# A nanobody against a DksA/traR zinc finger

The surface this nanobody covers is mostly helical, with acidic side chains set among hydrophobic ones. It belongs to a DksA/traR C4-type zinc finger from Actinomycetes.

Target sequence: MNTHTQESPADVRHSIDMVLKDAEASRQRQLDDLPPPRDGDPTPASAHRQTVARILAEIRAARRRLADGTFGLCERCRKRIPAERLELRPWTSVCVRCAGV

Starting nanobody: EVQLVESGGGVVQPGGSLRLSCAASGFTFSRSPMYWYRQAAGIERELIASISPGGSTDYVKSVKGRFTISRDNSENTMYLQMNSLRAEDTGLYYCATYPFSRGDGLLRAHWGQGTLVTVSS

Modelled complex:
Amino acid sequence: MNTHTQESPADVRHSIDMVLKDAEASRQRQLDDLPPPRDGDPTPASAHRQTVARILAEIRAARRRLADGTFGLCERCRKRIPAERLELRPWTSVCVRCAGV
Amino acid sequence: EVQLVESGGGVVQPGGSLRLSCAASGFTFSRSPMYWYRQAAGIERELIASISPGGSTDYVKSVKGRFTISRDNSENTMYLQMNSLRAEDTGLYYCATYPFSRGDGLLRAHWGQGTLVTVSS
């Protein structure tokens, strides 16, 4: 039995941040592989680029919430976001109920 | 339930090599960061290496360049290749993970039983 090990908040935050950093790197690679945006070009490629960029910004915001100690709390109702939702999308900022607004 | 089983420890001479394995079950291994810790007698357990779900690695300075962490998501197994072993590497080696737990979204630490590495002349 591991009786000398204490889980620390820093170890938990590090583990969550590793997941978020991996997701961030993945989205950054997607952006790097897409053609650069062109002025006044509303193509399917530019819409896809916007979606990837928005998700990347959400991931970065989740990393800030982790540093601030508010990761996992719904921004609207302040209740904990369910684990299943965070497991699928760790950068989620609102619970299912508040997202349906 | 989450289970982690370390193996591959043993007795080696300084400068020798060992490869540790961590067999994992009971969680989504491919989505989880994995960690190696070690504990020498009378000392707190220390993190020595980490690997992200996507394979990005990090090491403490004392092992960097000598140890290599890797994972095989198809086998649910993590590895630690230890080269150029030194007497100060002697200790009990644990794998660890922090999967999301159902219900409250909090991570919980899960540990193996450890595998002993002895580096002696």
């Amino acid at each position: 039995m591991n009786t000398h090990t204490q889980e620390s908040p820093a170890d938990v935050r590090h583990s969550i941040d590793m997941v978020l950093k991996d997701a961030e790197a993945s989205r950054q690679r997607q952006l790097d592989d897409l053609p650069p945006p062109r002025d006044g070009d509303p193509t399917p490629a530019s819409a896809h680029r916007q979606t990837v960029a928005r998700i990347l910004a959400e991931i970065r915001a989740a990393r800030r919430r982790l540093a601030d100690g508010t990761f996992g709390l719904c921004e609207r109702c302040r209740k904990r976001i369910p684990a299943e939702r965070l497991e699928l999308r760790p950068w989620t900022s609102v619970c299912v109920r508040c997202a349906g607004v | 339930e989450v289970q982690l089983v370390e193996s591959g420890g043993g007795v080696v001479q300084p400068g020798g090599s060992l490869r540790l394995s961590c067999a994992a079950s009971g969680f989504t291994f491919s989505r989880s960061p994995m960690y190696w810790y070690r504990q020498a007698a009378g000392i707190e357990r220390e993190l020595i290496a980490s690997i992200s779900p996507g394979g990005s690695t990090d090491y403490v300075k004392s092992v960097k360049g000598r140890f290599t962490i890797s994972r095989d998501n198809s086998e649910n197994t993590m590895y630690l290749q230890m080269n150029s072993l030194r007497a100060e590497d002697t200790g009990l080696y644990y794998c660890a993970t922090y999967p999301f737990s159902r219900g409250d979204g909090l991570l919980r630490a899960h540990w193996g039983q450890g595998t002993l590495v002895t580096v002696s002349s």

At the outset, the binder's CDR1 and CDR2 loops lie against target His14, Ser15, Met18, Val19 and Asp22. CDR3 meets the same helix around target Asp11, Val12 and Ile16, and reaches across to target Glu84 and Glu87.

All structures and outcomes here are computed, and none has been checked by experiment. Each step makes substitutions in the incumbent, the best binder so far.

Step 1. I51L+R108Q changes Ile51 in CDR2, which grazes target Met18, and Arg108 in CDR3, which grazes target Glu7. The modelled interaction gets weaker. No reliable pose emerges, and such faint original contacts do not explain the loss.

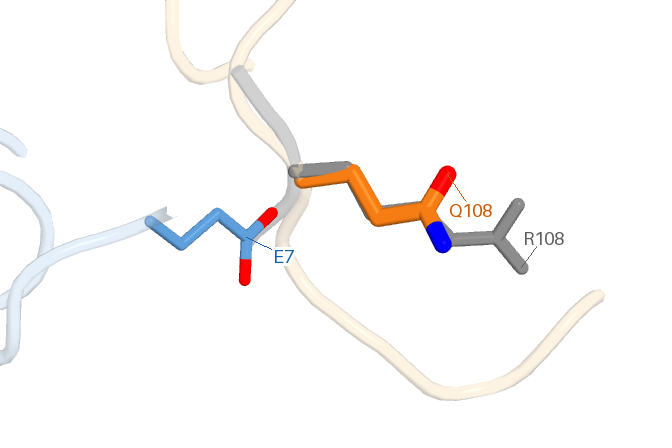
R108Q beside target Glu7, with the old side chain gray, the new one orange and the target blue. Each close-up shows one of several predicted models, with close polar atoms joined by dashes; only those that persist from model to model count as bonds in the text.

Step 2. S52L+G105L replaces Ser52 in CDR2, which hydrogen-bonds to target Asp22, and Gly105 in CDR3, which has no lasting contact. The predicted interaction weakens, and the binder's placement becomes uncertain. Leucine cannot make serine's hydrogen bond and may be too bulky in place of glycine, so either substitution could be responsible.

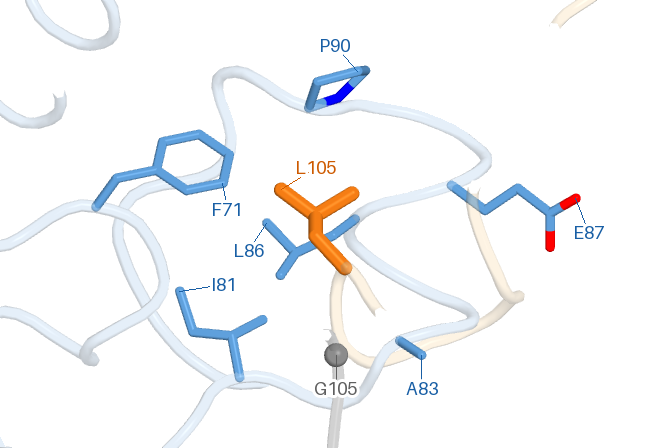
G105L laid onto the earlier pose, near target Phe71, Ala83, Leu86 and Glu87.

Step 3. G54A adds a methyl group to a CDR2 glycine whose backbone hydrogen-bonds to target Asp22. The modelled interaction gets much stronger, making this the incumbent. Ala54 keeps the bond and also rests against that aspartate, while binder Tyr35 gains a bond to the backbone of target Ser15 and binder Ser52 meets target Met18. Alanine probably steadies the turn as well as adding surface.

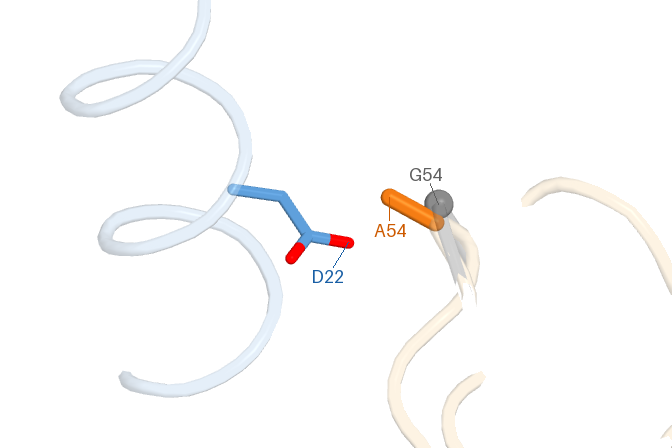
G54A beside target Asp22.

Step 4. S101D puts a negative charge on a CDR3 position that only brushes target Ala83. The result is a weaker predicted interaction. Aspartate makes the same marginal contact, but its charge may be unwelcome near target Glu84 and Glu87.

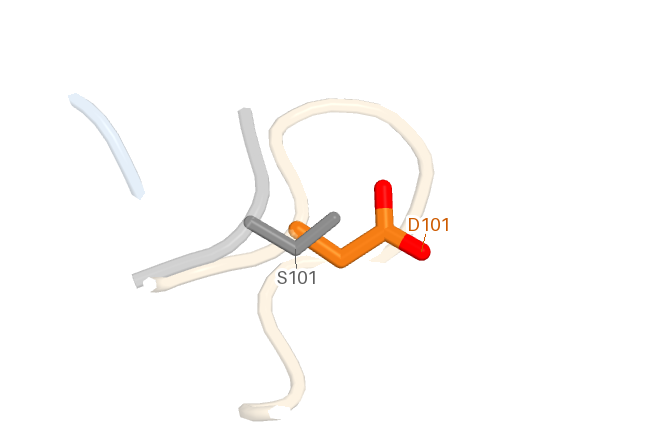
S101D, with no target residue near enough to draw.

Step 5. R31W+G103N alters Arg31 in CDR1, which skims target Val19, Glu87 and Leu88, and Gly103 in CDR3, whose backbone bonds to target Glu84. The computed interaction becomes much weaker, with no dependable pose. Losing a positive charge near acidic residues could matter, as could restricting the glycine's backbone.

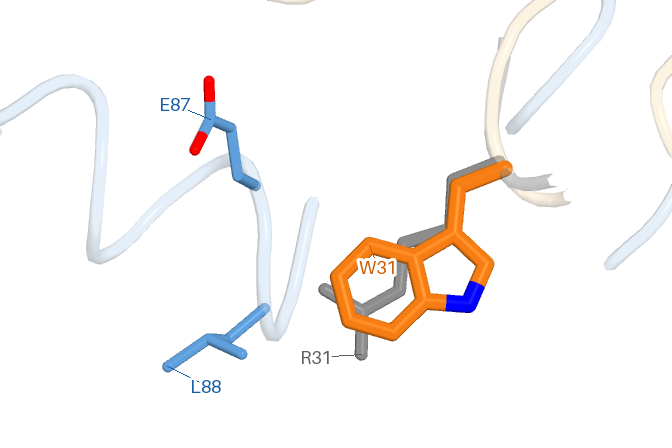
R31W near target Glu87 and Leu88.

Step 6. P99V exchanges a CDR3 proline that has no consistent contact with the target. The modelled interaction stays about the same, so the incumbent remains. Val99 lightly touches target Glu87, and binder Leu106 gains contact with target Arg80 while binder Ser52 loses target Met18. These shifts may cancel out.

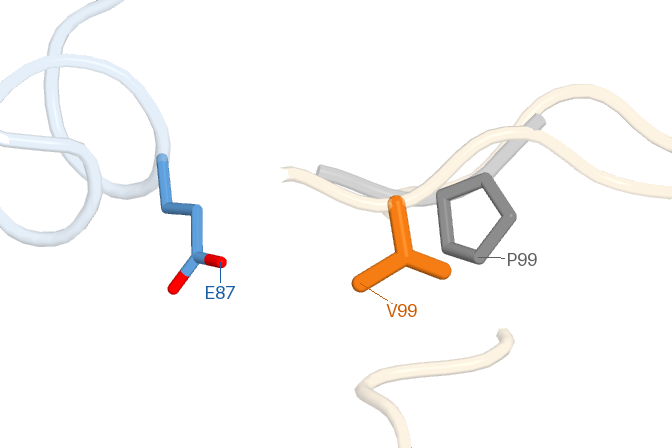
P99V near target Glu87.

Step 7. S101I places a branched hydrophobic side chain where the binder's serine brushes target Ala83. In the model, the interaction gets weaker. Isoleucine gains no closer contact. Binder Trp111 picks up target His4, but binder Tyr35 loses its bond to target Ser15 and binder Tyr98 its packing against target Asp11, suggesting a shift in how the nanobody sits.

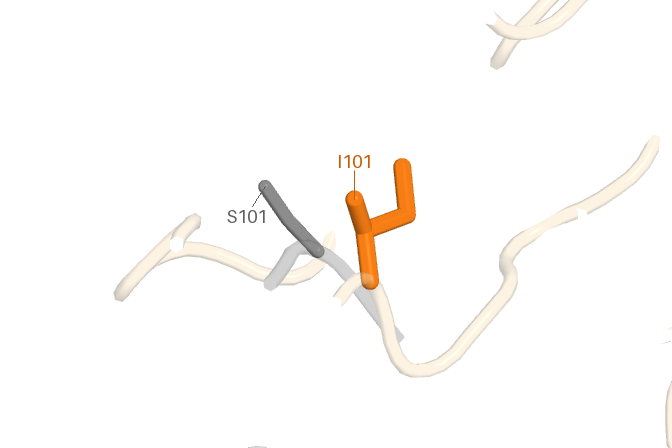
S101I, with no target residue within drawing distance.

Step 8. S52K replaces the CDR2 serine that lies against target Met18 and bonds to target Asp22. A much weaker predicted interaction follows, without a trustworthy pose. Although lysine complements aspartate in charge, this spot probably has room only for a short side chain.

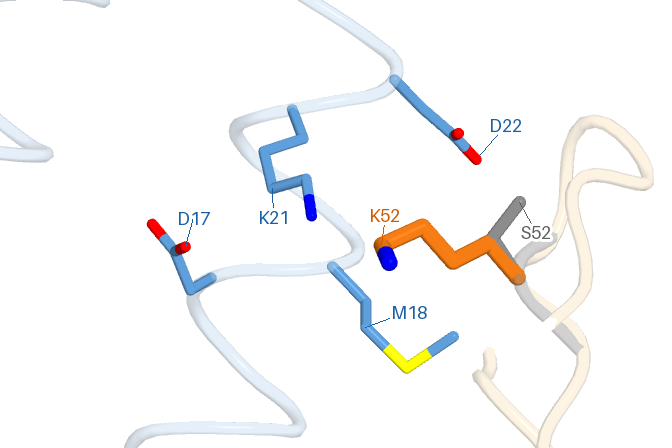
S52K laid onto the earlier pose, near target Asp17, Met18, Lys21 and Asp22.

Step 9. P53A removes a CDR2 proline in glancing contact with target Val19 and Asp22. The modelled interaction weakens sharply, and the binder cannot be placed reliably. Those contacts seem too light to explain this, so the ring may serve to shape the turn.

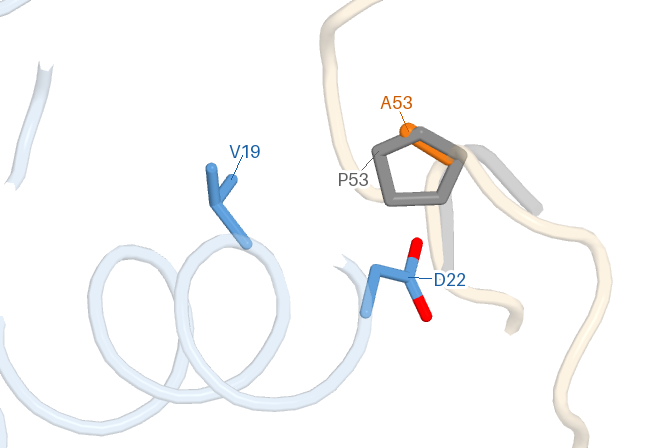
P53A laid onto the earlier pose, beside target Val19 and Asp22.

Step 10. P53F+Y98R changes that same proline along with Tyr98 in CDR3, which hydrogen-bonds to target Asp11 and lies against it and target Ser15. The computed interaction is much weaker. No clear pose results, and a distorted CDR2 turn, the loss of tyrosine's ring, or both could be the cause.

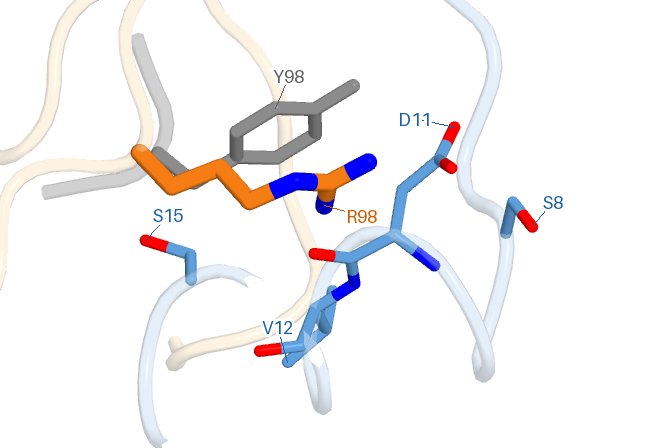
Y98R laid onto the earlier pose, near target Ser8, Asp11, Val12 and Ser15.

Step 11. Y98G removes the binder side chain that covers target Asp11 and Ser15. This makes the predicted interaction much weaker and leaves the pose unresolved. Glycine offers neither a ring nor a hydroxyl, and it probably loosens the base of CDR3 too.

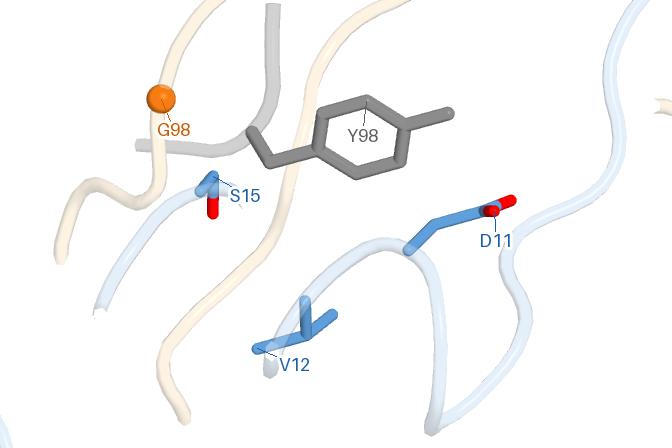
Y98G beside target Asp11, Val12 and Ser15.

Step 12. R102T shortens a CDR3 residue that leans on target Glu84. The modelled interaction is essentially unchanged, and the substitution is not kept. Thr102 has no persistent contact, while binder Trp111 gains one with target Thr5. The arginine's contact appears dispensable in this incumbent.

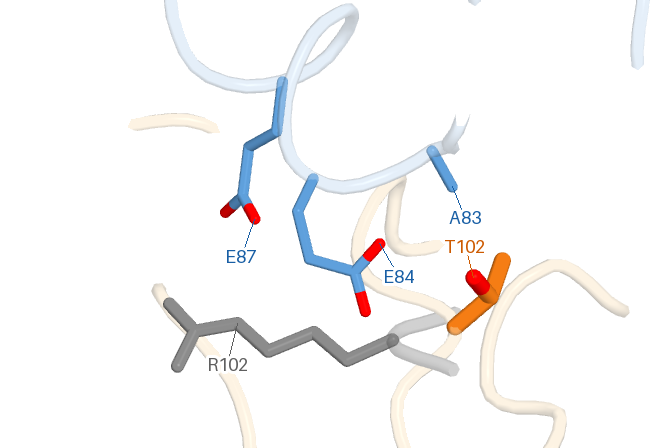
R102T near target Ala83, Glu84 and Glu87.

Step 13. F100V swaps out the CDR3 ring that sits against target Ile16, Leu86 and Glu87. The predicted interaction gets far weaker, with no convincing pose. Valine is hydrophobic too, but probably too short to bridge these separate parts of the target.

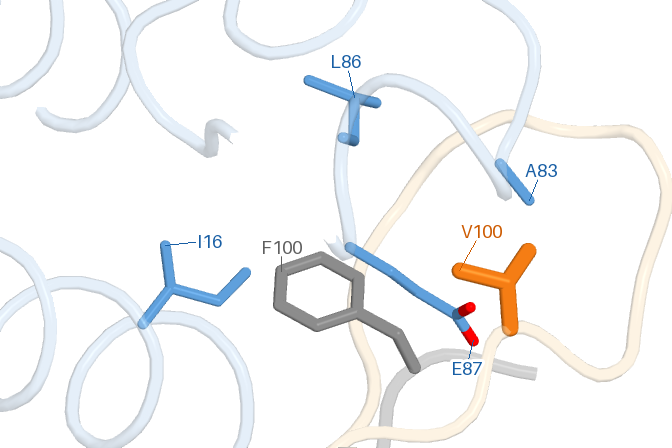
F100V among target Ile16, Ala83, Leu86 and Glu87.

Step 14. P99V+L107K changes CDR3 at Pro99, which has no regular contact, and Leu107, which rests on target Val12 and Ile16. The modelled interaction gets stronger, and both substitutions join the incumbent. Lys107 still lies against target Ile16 and hydrogen-bonds to target Ser15. Binder Phe100 reaches target Phe71, binder Arg102 forms a salt bridge with target Glu84, and the Leu106 gain and Ser52 loss of step 6 recur. Since P99V alone was neutral, lysine's mix of hydrocarbon stem and polar tip likely drives the gain, perhaps helped by valine.

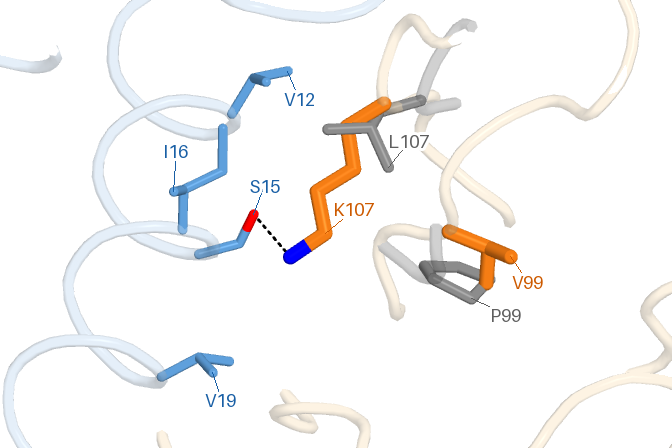
L107K and P99V with target Val12, Ser15, Ile16 and Val19.

Step 15. D104P replaces a CDR3 aspartate that just grazes target Arg80. The computed interaction strengthens, giving a new incumbent. Proline's own contact is equally faint, but the backbone of binder Gly103 now bonds to target Arg80. Binder Arg102 meets target Ala83 and binder Ser52 regains target Met18, while binder Leu106 and Arg108 lose their packing against target Arg80 and Glu7, respectively. Proline may fix a useful loop shape, and shedding a negative charge may also help.

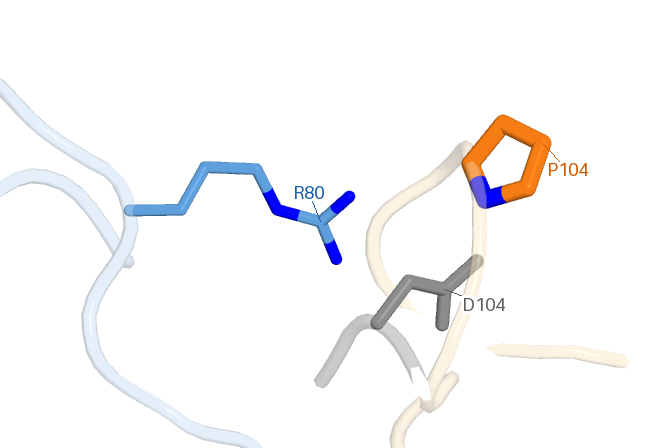
D104P near target Arg80, with the old binder laid onto the new pose.

Step 16. F100I+R108K changes binder Phe100, now nestled among target Ile16, Phe71, Ala83, Leu86 and Glu87, and binder Arg108, which skims target Glu7. The modelled interaction comes out much weaker. Ile100 retains only target Ala83 and Glu87, and Lys108 has no stable contact. Binder Tyr37, Pro53 and Arg102 lose their holds on target Asp11, Val19 and Ala83, respectively. Step 13 makes the missing ring a plausible cause, though the two substitutions are not separated here.

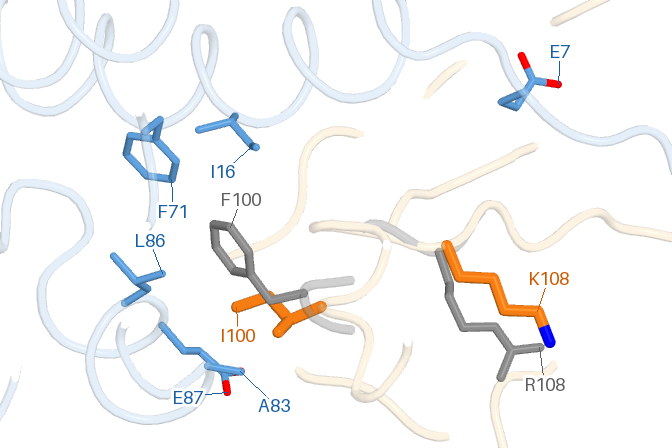
F100I and R108K with target Glu7, Ile16, Phe71, Ala83, Leu86 and Glu87.

Step 17. G103R gives a long, charged side chain to the CDR3 glycine whose backbone bonds to target Arg80. The predicted interaction weakens greatly. Arg103 finds no steady partner, binder Phe100 and Arg102 leave target Ala83, and the latter loses a salt bridge with target Glu87, although binder Arg108 gains one with target Glu7. The turn may need a backbone shape that glycine adopts most easily.

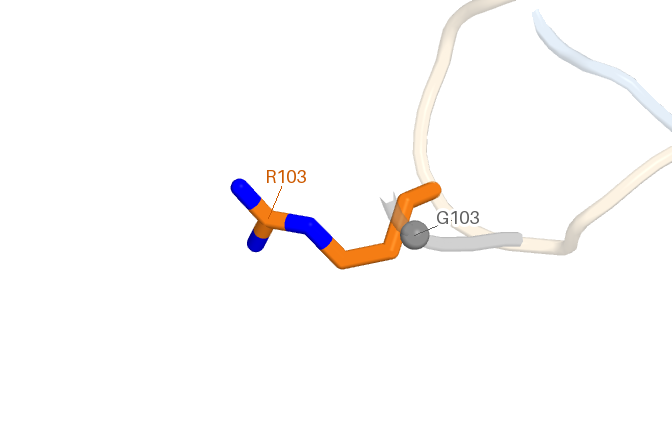
G103R, with no target residue close enough to show.

Step 18. F100N puts a small amide in place of the binder ring lying between target Ile16, Phe71 and Leu86. The computed interaction gets much weaker, and no pose is well defined. Asparagine is probably too short and too polar for this patch.

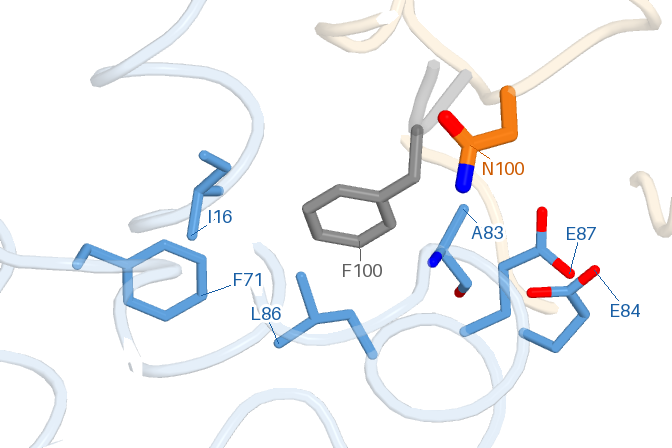
F100N laid onto the earlier pose, near target Ile16, Phe71, Leu86 and Glu87.

Step 19. F100K trades the same ring, which also contacts target Glu87, for a flexible, positive side chain. The outcome is a much weaker modelled interaction with an uncertain pose. Any attraction to the target's glutamates apparently cannot make up for the lost aromatic packing.

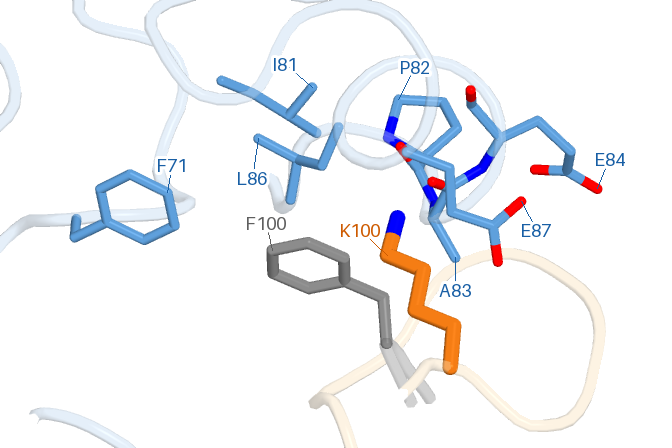
F100K laid onto the earlier pose, near target Phe71, Glu84, Leu86 and Glu87.

The best design is the incumbent from step 15, carrying G54A+P99V+D104P+L107K. Its modelled interaction is much stronger than the starting nanobody's, and its interface is predicted with confidence.

Final nanobody: EVQLVESGGGVVQPGGSLRLSCAASGFTFSRSPMYWYRQAAGIERELIASISPAGSTDYVKSVKGRFTISRDNSENTMYLQMNSLRAEDTGLYYCATYVFSRGPGLKRAHWGQGTLVTVSS

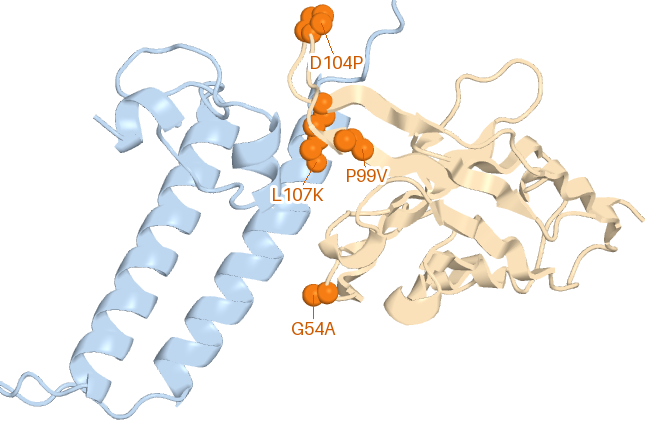
The final complex, with the target pale blue, the binder pale orange and side chains that differ from the start as orange spheres.

The predictions favor a binder that follows the target helix from Asp11 to Asp22 and bridges to the patch around target Phe71 and Leu86. Aromatic side chains in CDR3 appear central, with Tyr98 on the helix and Phe100 spanning the gap. Binder Pro33 and Tyr35 cover target Ser15 and Met18, though neither was varied. Beside target Asp22, the preference is for a compact CDR2 turn of Ser52, Pro53 and Ala54. Elsewhere in CDR3, it is for Gly103 and Pro104 near target Arg80, and for Lys107, alongside Val99, combining packing with a hydrogen bond.

The predictions disfavor removing either CDR3 aromatic ring, enlarging binder Ser52 or Gly103, replacing binder Pro53, or putting aspartate or isoleucine at binder position 101. Although this surface is acidic, added positive charge appears to help only where the side chain also fits.